Client: The target is an Activator of Hsp90 ATPase homologue 1/2-like C-terminal domain-containing protein from Alphaproteobacteria, possibly just one domain of it: MADEQECRFDFLLDLPRDRAFSLCVDRLDAWWVSPFRNPGEGQVEPGIEPCVGGSCFEIDGNGRQRIWGTVLSIEPPIYVRLAWQVSQEGEEIADPLTASRVMVNFREAGEKTRLEIVHNEFLRHGEKGEQYLVQMQQADGWPRIISNLKTAAANVSWR

The starting design is a 64-residue minibinder: SGLLKDARELDRMAAEVERMLEKVLRSGDPEDLRALMEEITDYRDDVVLFRMRVKAWARAVGLQ

Predicted complex (target, then binder):
């Protein structure tokens, strides 16, 4: 079945849609936890180049850059779709063709925003894909990131 | 892997989309439709990545 290799999360952020989108794409500093096993020295500085083919990256205290994704499609403030270029072991995947896919949709829900995160195509990671799918559903996977997003939504100042 | 191999893979994916569409038209099954939509999305993703690879190659050989 086409969806046996996916996990899906649906939740509210207490922000209007344009700000929820900006939090996710422009303000990763407020919620980001490095997905890499050895994140390097110091606090990492994450970012996304918000265009098709743009890099999803983090830079450590020594200026070392690691790529965690590639933007495949983006339509602010409605959605972003990317290749997820981090292996189950927390290592870089150089070729986005061999990486899973993440889709983040933003839908208005009154003054709040309903986010839907879909992570699929785990078979692109190879035979470890099913294990990785299970891993991303665990407490240290997407639930941790989502908890950080909710906290950031409550605490970030907007102008 | 070479750019021609990438292009041939895109050809195979396009043919698969066609076969899956034919199945949806015969069956009317929502499961078949979901599978078709996923394959279309995969095809689109890989076209984006192929275009990036062509651009990288062009820069490397001085065409851009």
């Amino acid at each position: 079945m086409a969806d046996e290799q996916e996990c899906r999360f649906d939740f509210l952020l207490d922000l209007p849609r344009d700000r929820a989108f900006s939090l996710c794409v422009d303000r990763l500093d407020a919620w980001w936890v490095s997905p890499f096993r050895n994140p390097g020295e110091g606090q990492v500085e994450p970012g996304i180049e918000p265009c098709v083919g743009g890099s999803c990256f983090e830079i450590d205290g020594n200026g070392r850059q690691r790529i965690w994704g590639t933007v495949l499609s983006i339509e602010p403030p409605i959605y972003v779709r990317l290749a997820w270029q981090v292996s189950q072991e927390g290592e870089e995947i150089a070729d986005p063709l061999t990486a899973s896919r993440v889709m983040v949709n933003f839908r208005e829900a009154g003054e709040k925003t309903r986010l839907e995160i879909v992570h699929n195509e785990f078979l692109r990671h190879g035979e470890k894909g099913e294990q990785y799918l299970v891993q991303m559903q665990q407490a240290d996977g997407w639930p941790r990131i989502i908890s950080n997003l909710k906290t950031a939504a409550a605490n970030v100042s907007w102008r | 892997s070479g750019l021609l191999k990438d292009a041939r893979e895109l050809d195979r994916m396009a043919a698969e989309v066609e076969r899956m569409l034919e199945k949806v038209l015969r069956s009317g099954d929502p499961e078949d439709l979901r599978a078709l939509m996923e394959e279309i999305t995969d095809y689109r993703d890989d076209v984006v990545l192929f275009r990036m690879r062509v651009k990288a190659w062009a820069r490397a050989v001085g065409l851009q």

What does the site look like?

Consultant: The target offers a largely nonpolar patch, with Thr70 and Leu72 on a strand and Val52, Pro96 and Leu97 in loops. Around it lie the basic Arg81, Arg101 and Arg124 and the acidic Asp95 and Glu121. The binder meets this surface mainly with its second helix. All the structures and outcomes here are computed predictions, not measurements.

Client: The first trial changes threonine 41 to glutamate. Thr41, on the second helix, rests against the target's Arg81. Is the variant predicted to bind more strongly?

Consultant: No, it is predicted to bind more weakly, so the starting design remains the template, meaning the best design so far. Glutamate beside arginine sounds attractive, but the variant has no reliable docking arrangement from which to read a cause.

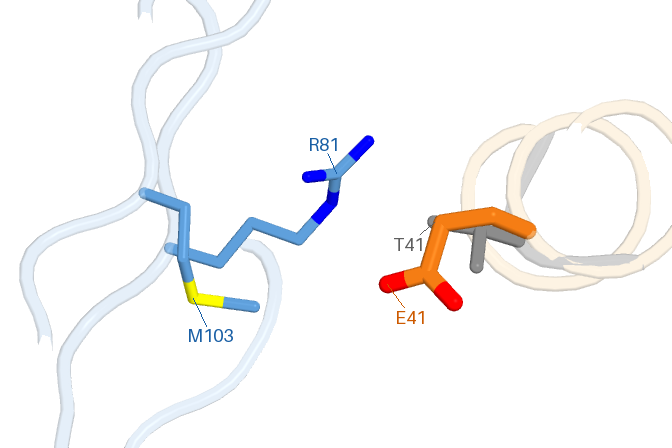
Threonine 41 to glutamate near the target's Arg81 and Met103, with the old side chain gray, the new one orange and target residues blue. These views use one predicted model apiece and draw its polar contacts as dashes; the text goes by what most predictions agree on, which may be fewer bonds.

Client: On the same helix, Arg53 forms a salt bridge with the target's Asp95 and touches its Leu97. Would arginine 53 to lysine be expected to bind better or worse than the template?

Consultant: Far better, by prediction, and it becomes the template. Lys53 keeps both contacts and also nestles against Asp95. The binder's Leu49 gains the target's Thr70, while its Asp6 reaches the target's Leu97, albeit near the like-charged Asp95. The shorter side chain may let the helix settle more snugly.

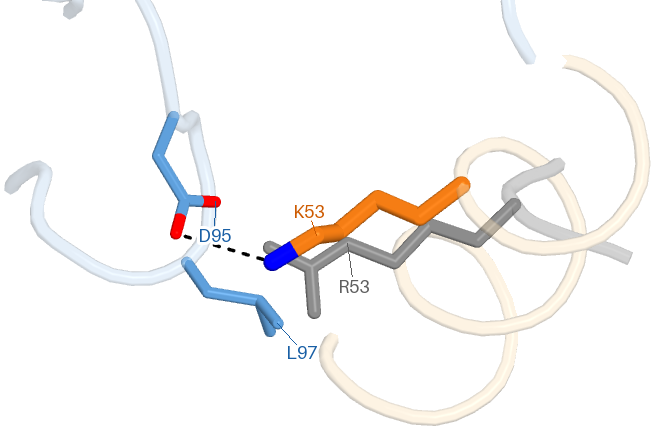
Arginine 53 to lysine, with the target's Asp95 and Leu97.

Client: The binder's Leu49 sits among the target's Thr70, Leu72, Pro96 and Leu97. Does leucine 49 to glutamate reduce predicted affinity?

Consultant: Yes, predicted affinity falls sharply, and the binder's placement becomes uncertain. Burying a charge in that nonpolar patch probably costs too much, since glutamate must shed its water.

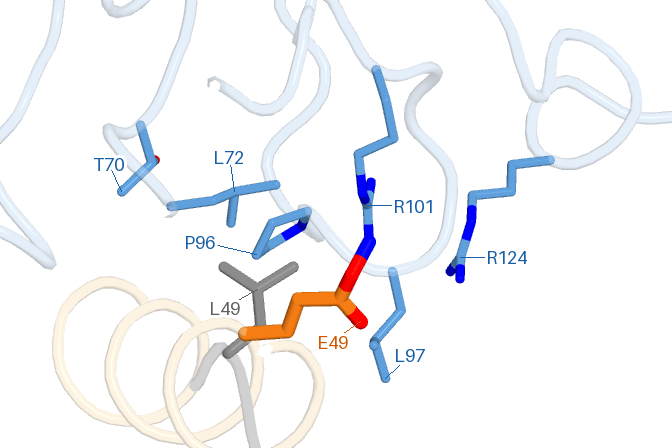
Leucine 49 to glutamate, with the target's Thr70, Leu72, Pro96 and Leu97.

Client: I'm thinking about lysine 53 to asparagine, where the binder meets the target's Asp95 and Leu97. Worth it?

Consultant: Probably not; binding is predicted to fall. Asn53 makes a hydrogen bond to Asp95 but loses the salt bridge and the Leu97 contact. A short, neutral side chain seems only a partial substitute.

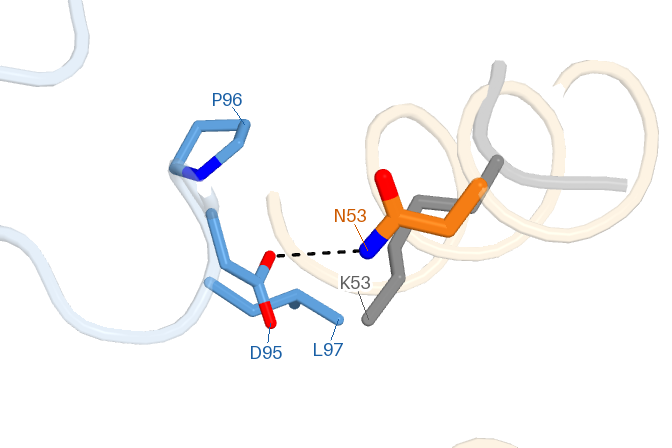
Lysine 53 to asparagine, with the target's Asp95, Pro96 and Leu97.

Client: On the first helix, Met13 just grazes the target's Arg124. Is methionine 13 to isoleucine predicted to strengthen binding?

Consultant: No, modelled binding weakens. Ile13 has no consistent target contact, and the binder's Glu38 comes near the target's like-charged Glu6. The branched side chain might disturb how the helices fit together, though the contacts leave the cause open.

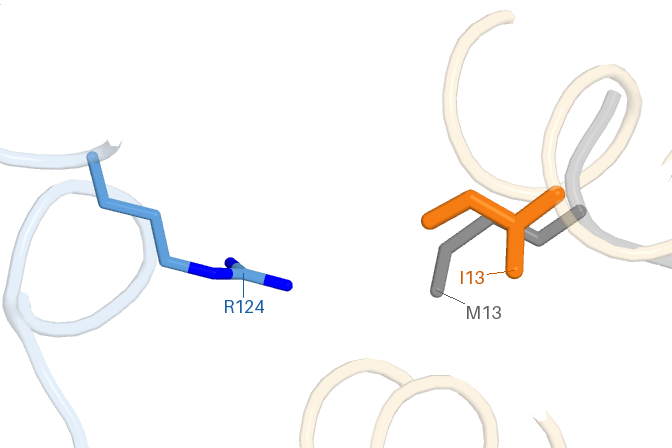
Methionine 13 to isoleucine, with the target's Arg124.

Client: Met52, on the second helix, lies against the target's Gly53 and Thr70. Would methionine 52 to serine fare better or worse than the template?

Consultant: Neither; predicted binding is about the same, so Met52 stays. Serine only brushes those residues, and the binder's Thr41 and Asp42 lose the target's Arg81. However, the binder's Val48, Leu49 and Lys53 gain the target's Leu72, Ala83 and Pro96, respectively. The gains and losses may cancel.

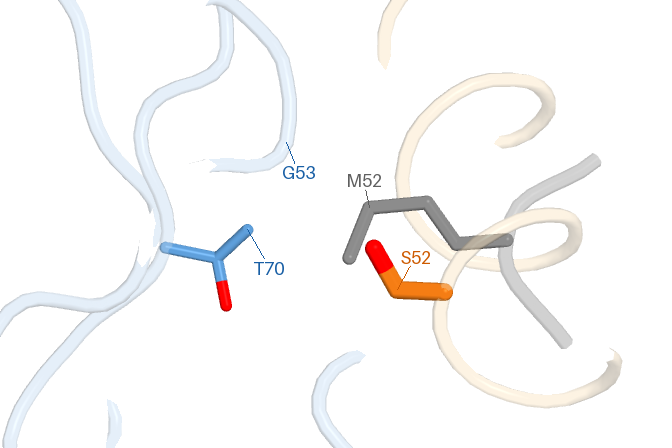
Methionine 52 to serine, with the target's Gly53 and Thr70.

Client: Does lysine 53 to methionine, replacing the partner of the target's Asp95 and Leu97, reduce computed affinity?

Consultant: Yes, computed affinity drops greatly, and no dependable bound structure emerges. Methionine has roughly lysine's reach without its charge, which suggests that pairing with Asp95 matters.

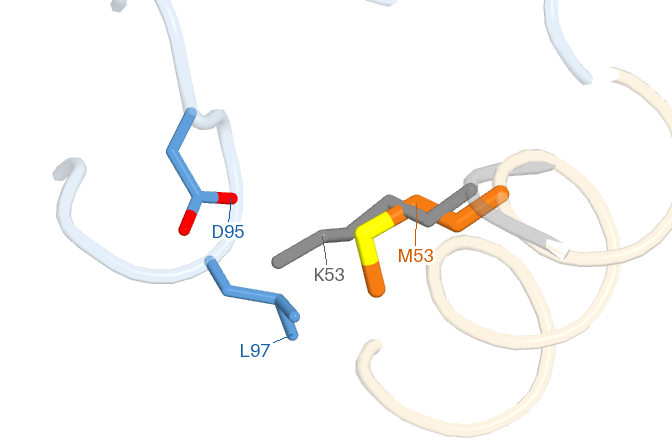
Lysine 53 to methionine, with the target's Asp95 and Leu97.

Client: Arg44, on the second helix, only skims the target's Ser73. Is arginine 44 to leucine worthwhile?

Consultant: Probably not; a large loss of binding is predicted. Leu44 finds no lasting partner, and the binder's Thr41, Asp42 and Asp45 all lose contacts with the target's Arg81. Arg44 may support this stretch of the interface indirectly.

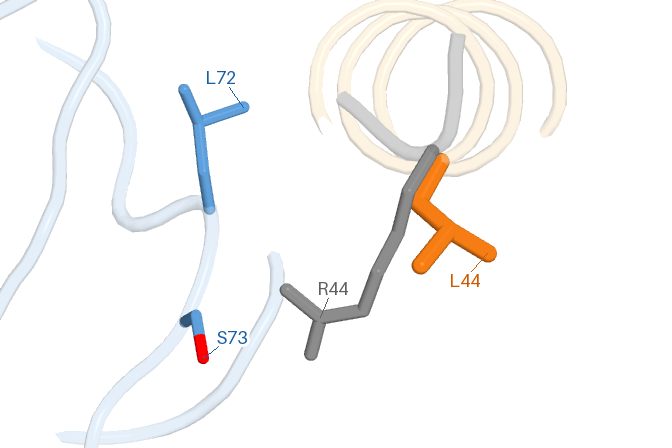
Arginine 44 to leucine, with the target's Leu72 and Ser73.

Client: The binder's Asp46 touches the target's Leu97 and forms salt bridges with its Arg101 and Arg124. Is aspartate 46 to methionine predicted to tighten binding?

Consultant: No, weaker binding is expected. Met46 still touches Leu97, and the binder's Asp45 now leans on Arg101, but the salt bridges from position 46 disappear. Nonpolar contact apparently cannot replace them.

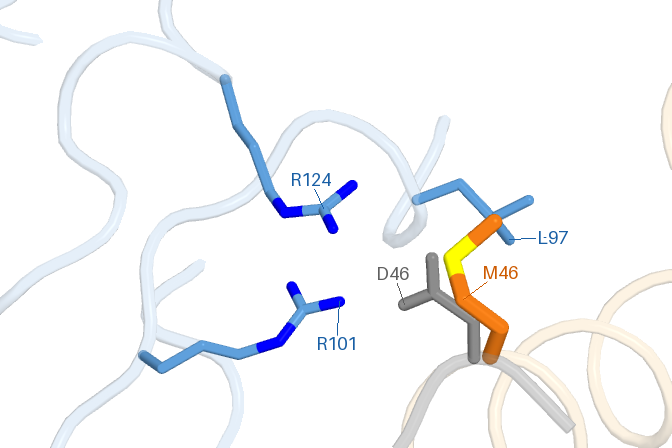
Aspartate 46 to methionine, with the target's Leu97, Arg101 and Arg124.

Client: Glu9, on the first helix, has no regular contact with the target. Would glutamate 9 to methionine do better or worse?

Consultant: Neither; modelled binding is comparable, and the template stands. Met9 reaches the target's Leu97, but extra contact at the rim seems to add little.

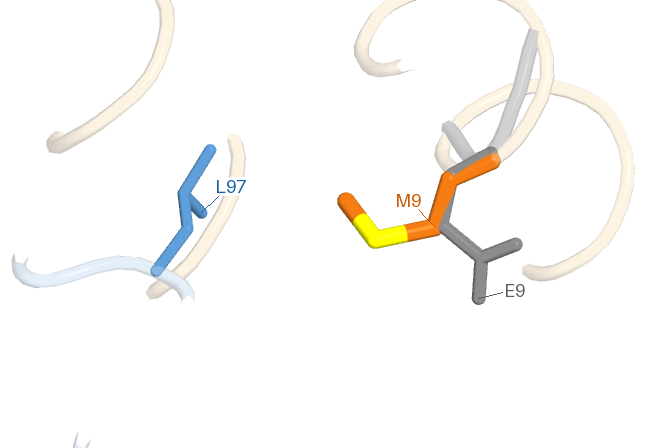
Glutamate 9 to methionine, with the target's Leu97.

Client: Does arginine 44 to glutamine, at that glancing contact with the target's Ser73, lower predicted affinity?

Consultant: Yes, the predicted decrease is large. Gln44 has no stable hold on the target, but the contacts hardly explain such a drop. Being polar is apparently not enough here.

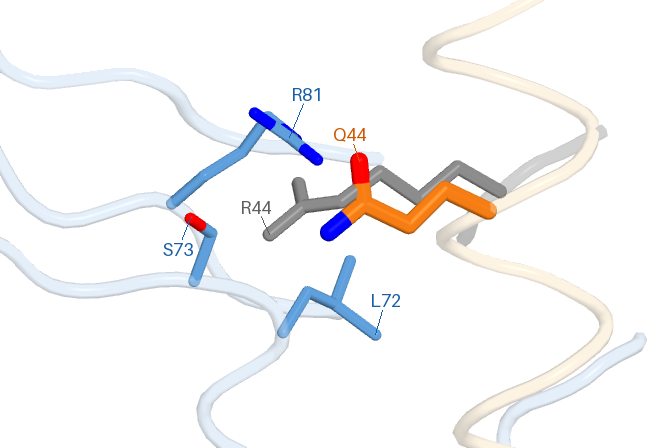
Arginine 44 to glutamine, with the target's Leu72, Ser73 and Arg81.

Client: Val48, on the binder's second helix, presses against the target's Val52. Is valine 48 to serine worth making?

Consultant: Probably not; binding is predicted to fall steeply. Ser48 scarcely reaches that valine. The binder also loses the Asp45 salt bridge to the target's Arg101 and the Leu49 contact with its Thr70. A small polar group likely leaves this nonpolar spot poorly covered.

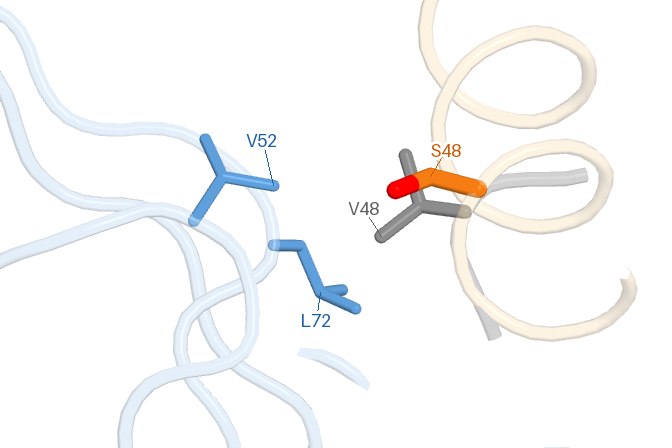
Valine 48 to serine, with the target's Val52 and Leu72.

Client: Back to the binder's Met52, against the target's Gly53 and Thr70. Is methionine 52 to valine predicted to bind more strongly?

Consultant: Yes, stronger binding is predicted, and the mutation joins Lys53 in the template. Valine keeps the Gly53 contact. As with serine, the binder gains contacts with the target's Leu72, Ala83 and Pro96, while its Asp42 loses the bridge to the target's Arg81. Valine may be small enough to let its neighbors close in, yet large enough to cover Gly53.

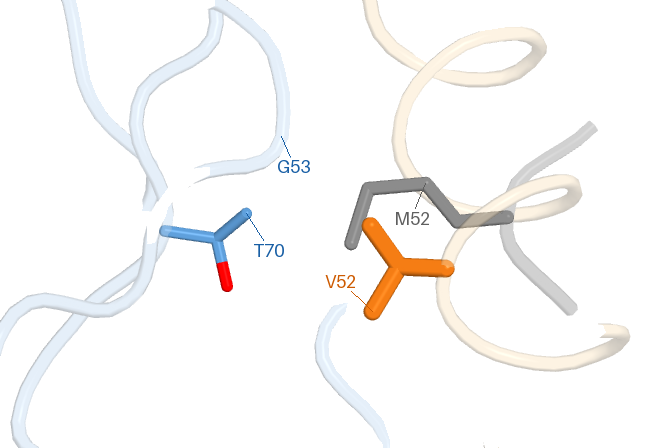
Methionine 52 to valine, with the target's Gly53 and Thr70.

Client: In this template, Arg44 lies near the target's Arg81, also positive. Would arginine 44 to glutamate be better or worse?

Consultant: Worse, in predicted binding. Glu44 forms no steady pair with Arg81, the binder's Asp45 loses its bridge to the target's Arg101, and its Val48 leaves the target's Leu72. Nonpolar, neutral polar and acidic replacements all fall short, so arginine may help hold the binder's own shape.

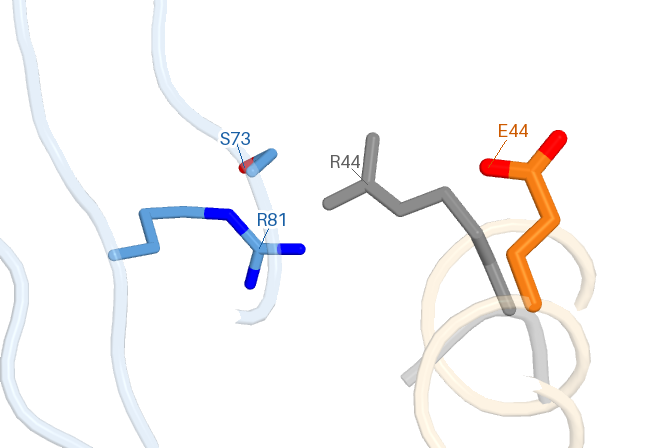
Arginine 44 to glutamate, with the target's Ser73 and Arg81.

Client: Glu38, earlier on the second helix, has no persistent target partner. Does glutamate 38 to aspartate reduce expected affinity?

Consultant: No, expected affinity holds steady, and the template is unchanged. Asp38 also lacks a partner, so shortening this acid probably matters little.

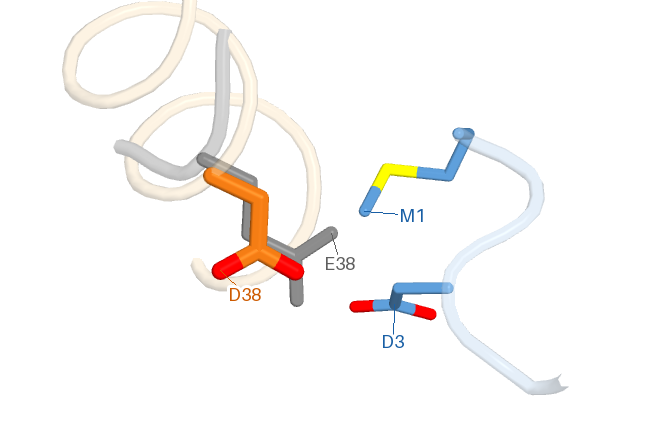
Glutamate 38 to aspartate, with the target's Met1 and Asp3.

Client: What about alanine 14 to arginine, at a first-helix position that stays clear of the target? Worth it?

Consultant: Not for binding; no change is expected, so Ala14 stays. Even arginine makes no sustained contact, presumably because the position lies outside the interface.

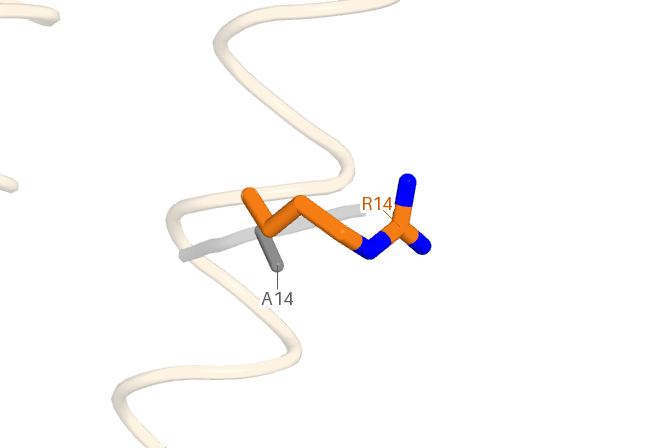
Alanine 14 to arginine, with no target residue near enough to show.

Client: The binder's Val48 now touches both Val52 and Leu72 of the target. Is valine 48 to leucine predicted to bind more strongly?

Consultant: No, it is predicted to bind much more weakly. Leu48 keeps both contacts, but the binder's Asp45, Val52 and Lys53 lose their links to the target's Arg101, Gly53 and Pro96, respectively. The extra bulk may lever the helix out of position.

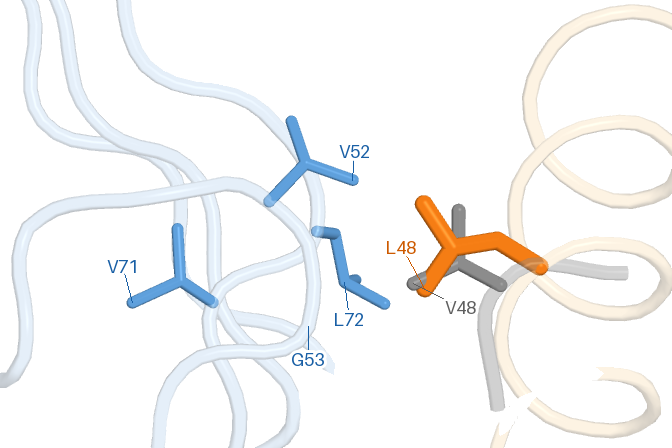
Valine 48 to leucine, with the target's Val52, Gly53, Val71 and Leu72.

Client: And valine 48 to alanine, facing the same two target residues: better or worse than the template?

Consultant: Much worse, in computed binding. Ala48 hardly meets the target's Val52 and loses its Leu72. Taken with serine and leucine, this suggests a spot closely matched to valine's size and shape.

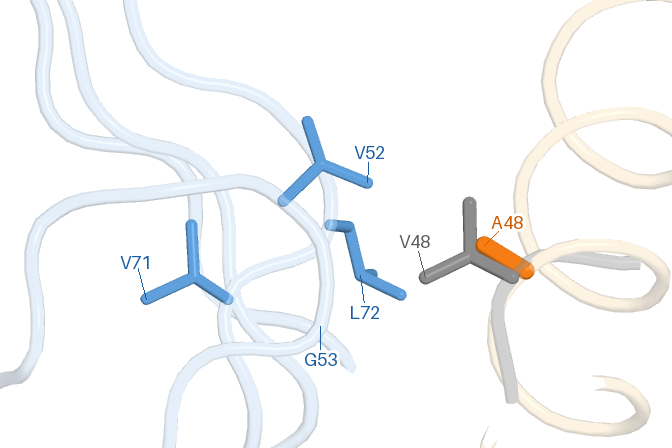
Valine 48 to alanine, with the target's Val52, Gly53, Val71 and Leu72.

Client: Asp42, on the second helix, sits near the target's Glu121, another acid. Does aspartate 42 to arginine reduce predicted affinity?

Consultant: No, predicted affinity increases, and this becomes the template. Arg42 lies against Glu121 and forms a salt bridge with it. Turning repulsion into attraction seems to outweigh both the nearness of the target's Arg124 and the loss of the bridge from the binder's Asp45 to the target's Arg101.

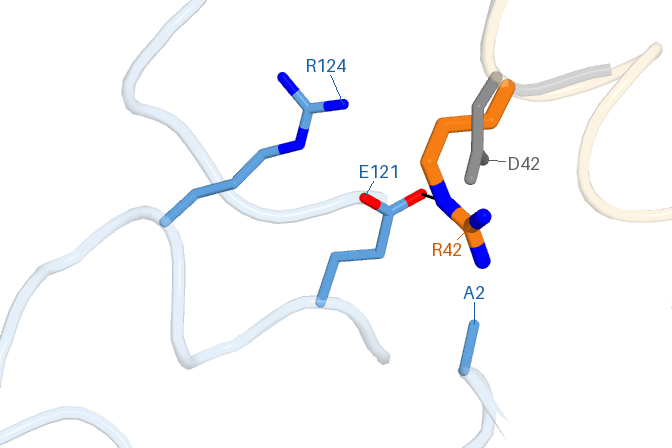
Aspartate 42 to arginine, with the target's Ala2, Glu121 and Arg124.

Client: Which design comes out best overall?

Consultant: The one combining arginine 53 to lysine, methionine 52 to valine and aspartate 42 to arginine. It is predicted to bind far better than the start, with a confidently modelled interface: SGLLKDARELDRMAAEVERMLEKVLRSGDPEDLRALMEEITRYRDDVVLFRVKVKAWARAVGLQ

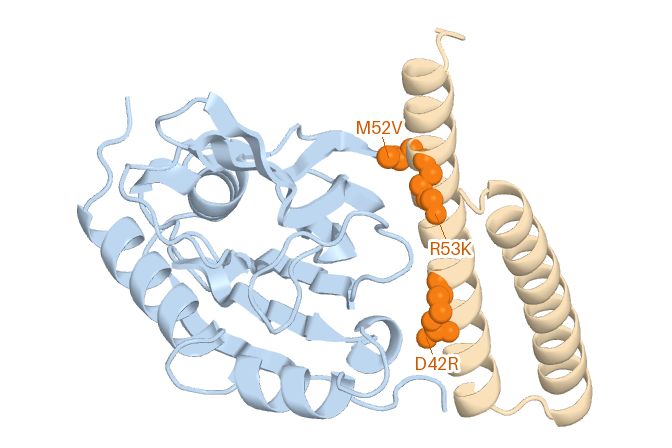
The whole final complex, with the target pale blue, the binder pale orange and side chains that differ from the start as orange spheres.

Client: So what does this target want from a binder?

Consultant: The predictions favor a helix with a closely fitted nonpolar center. The binder's Leu49 covers the patch around the target's Leu72 and Leu97, its Val48 meets the target's Val52, and a compact valine at binder position 52 lies over the target's Gly53.

Around that center, they favor complementary charges: Lys53 for the target's Asp95, Arg42 for its Glu121, Asp46 for its Arg101 and Arg124, and Asp45, which no trial varies, for its Arg81. They also favor keeping the binder's Arg44, Thr41 and Met13, for less clear reasons. The mutations at binder positions 9, 14 and 38 make little predicted difference.

They argue against an acid at binder position 41 or 49, a larger or smaller side chain at 48, and removing the charge at 46 or 53.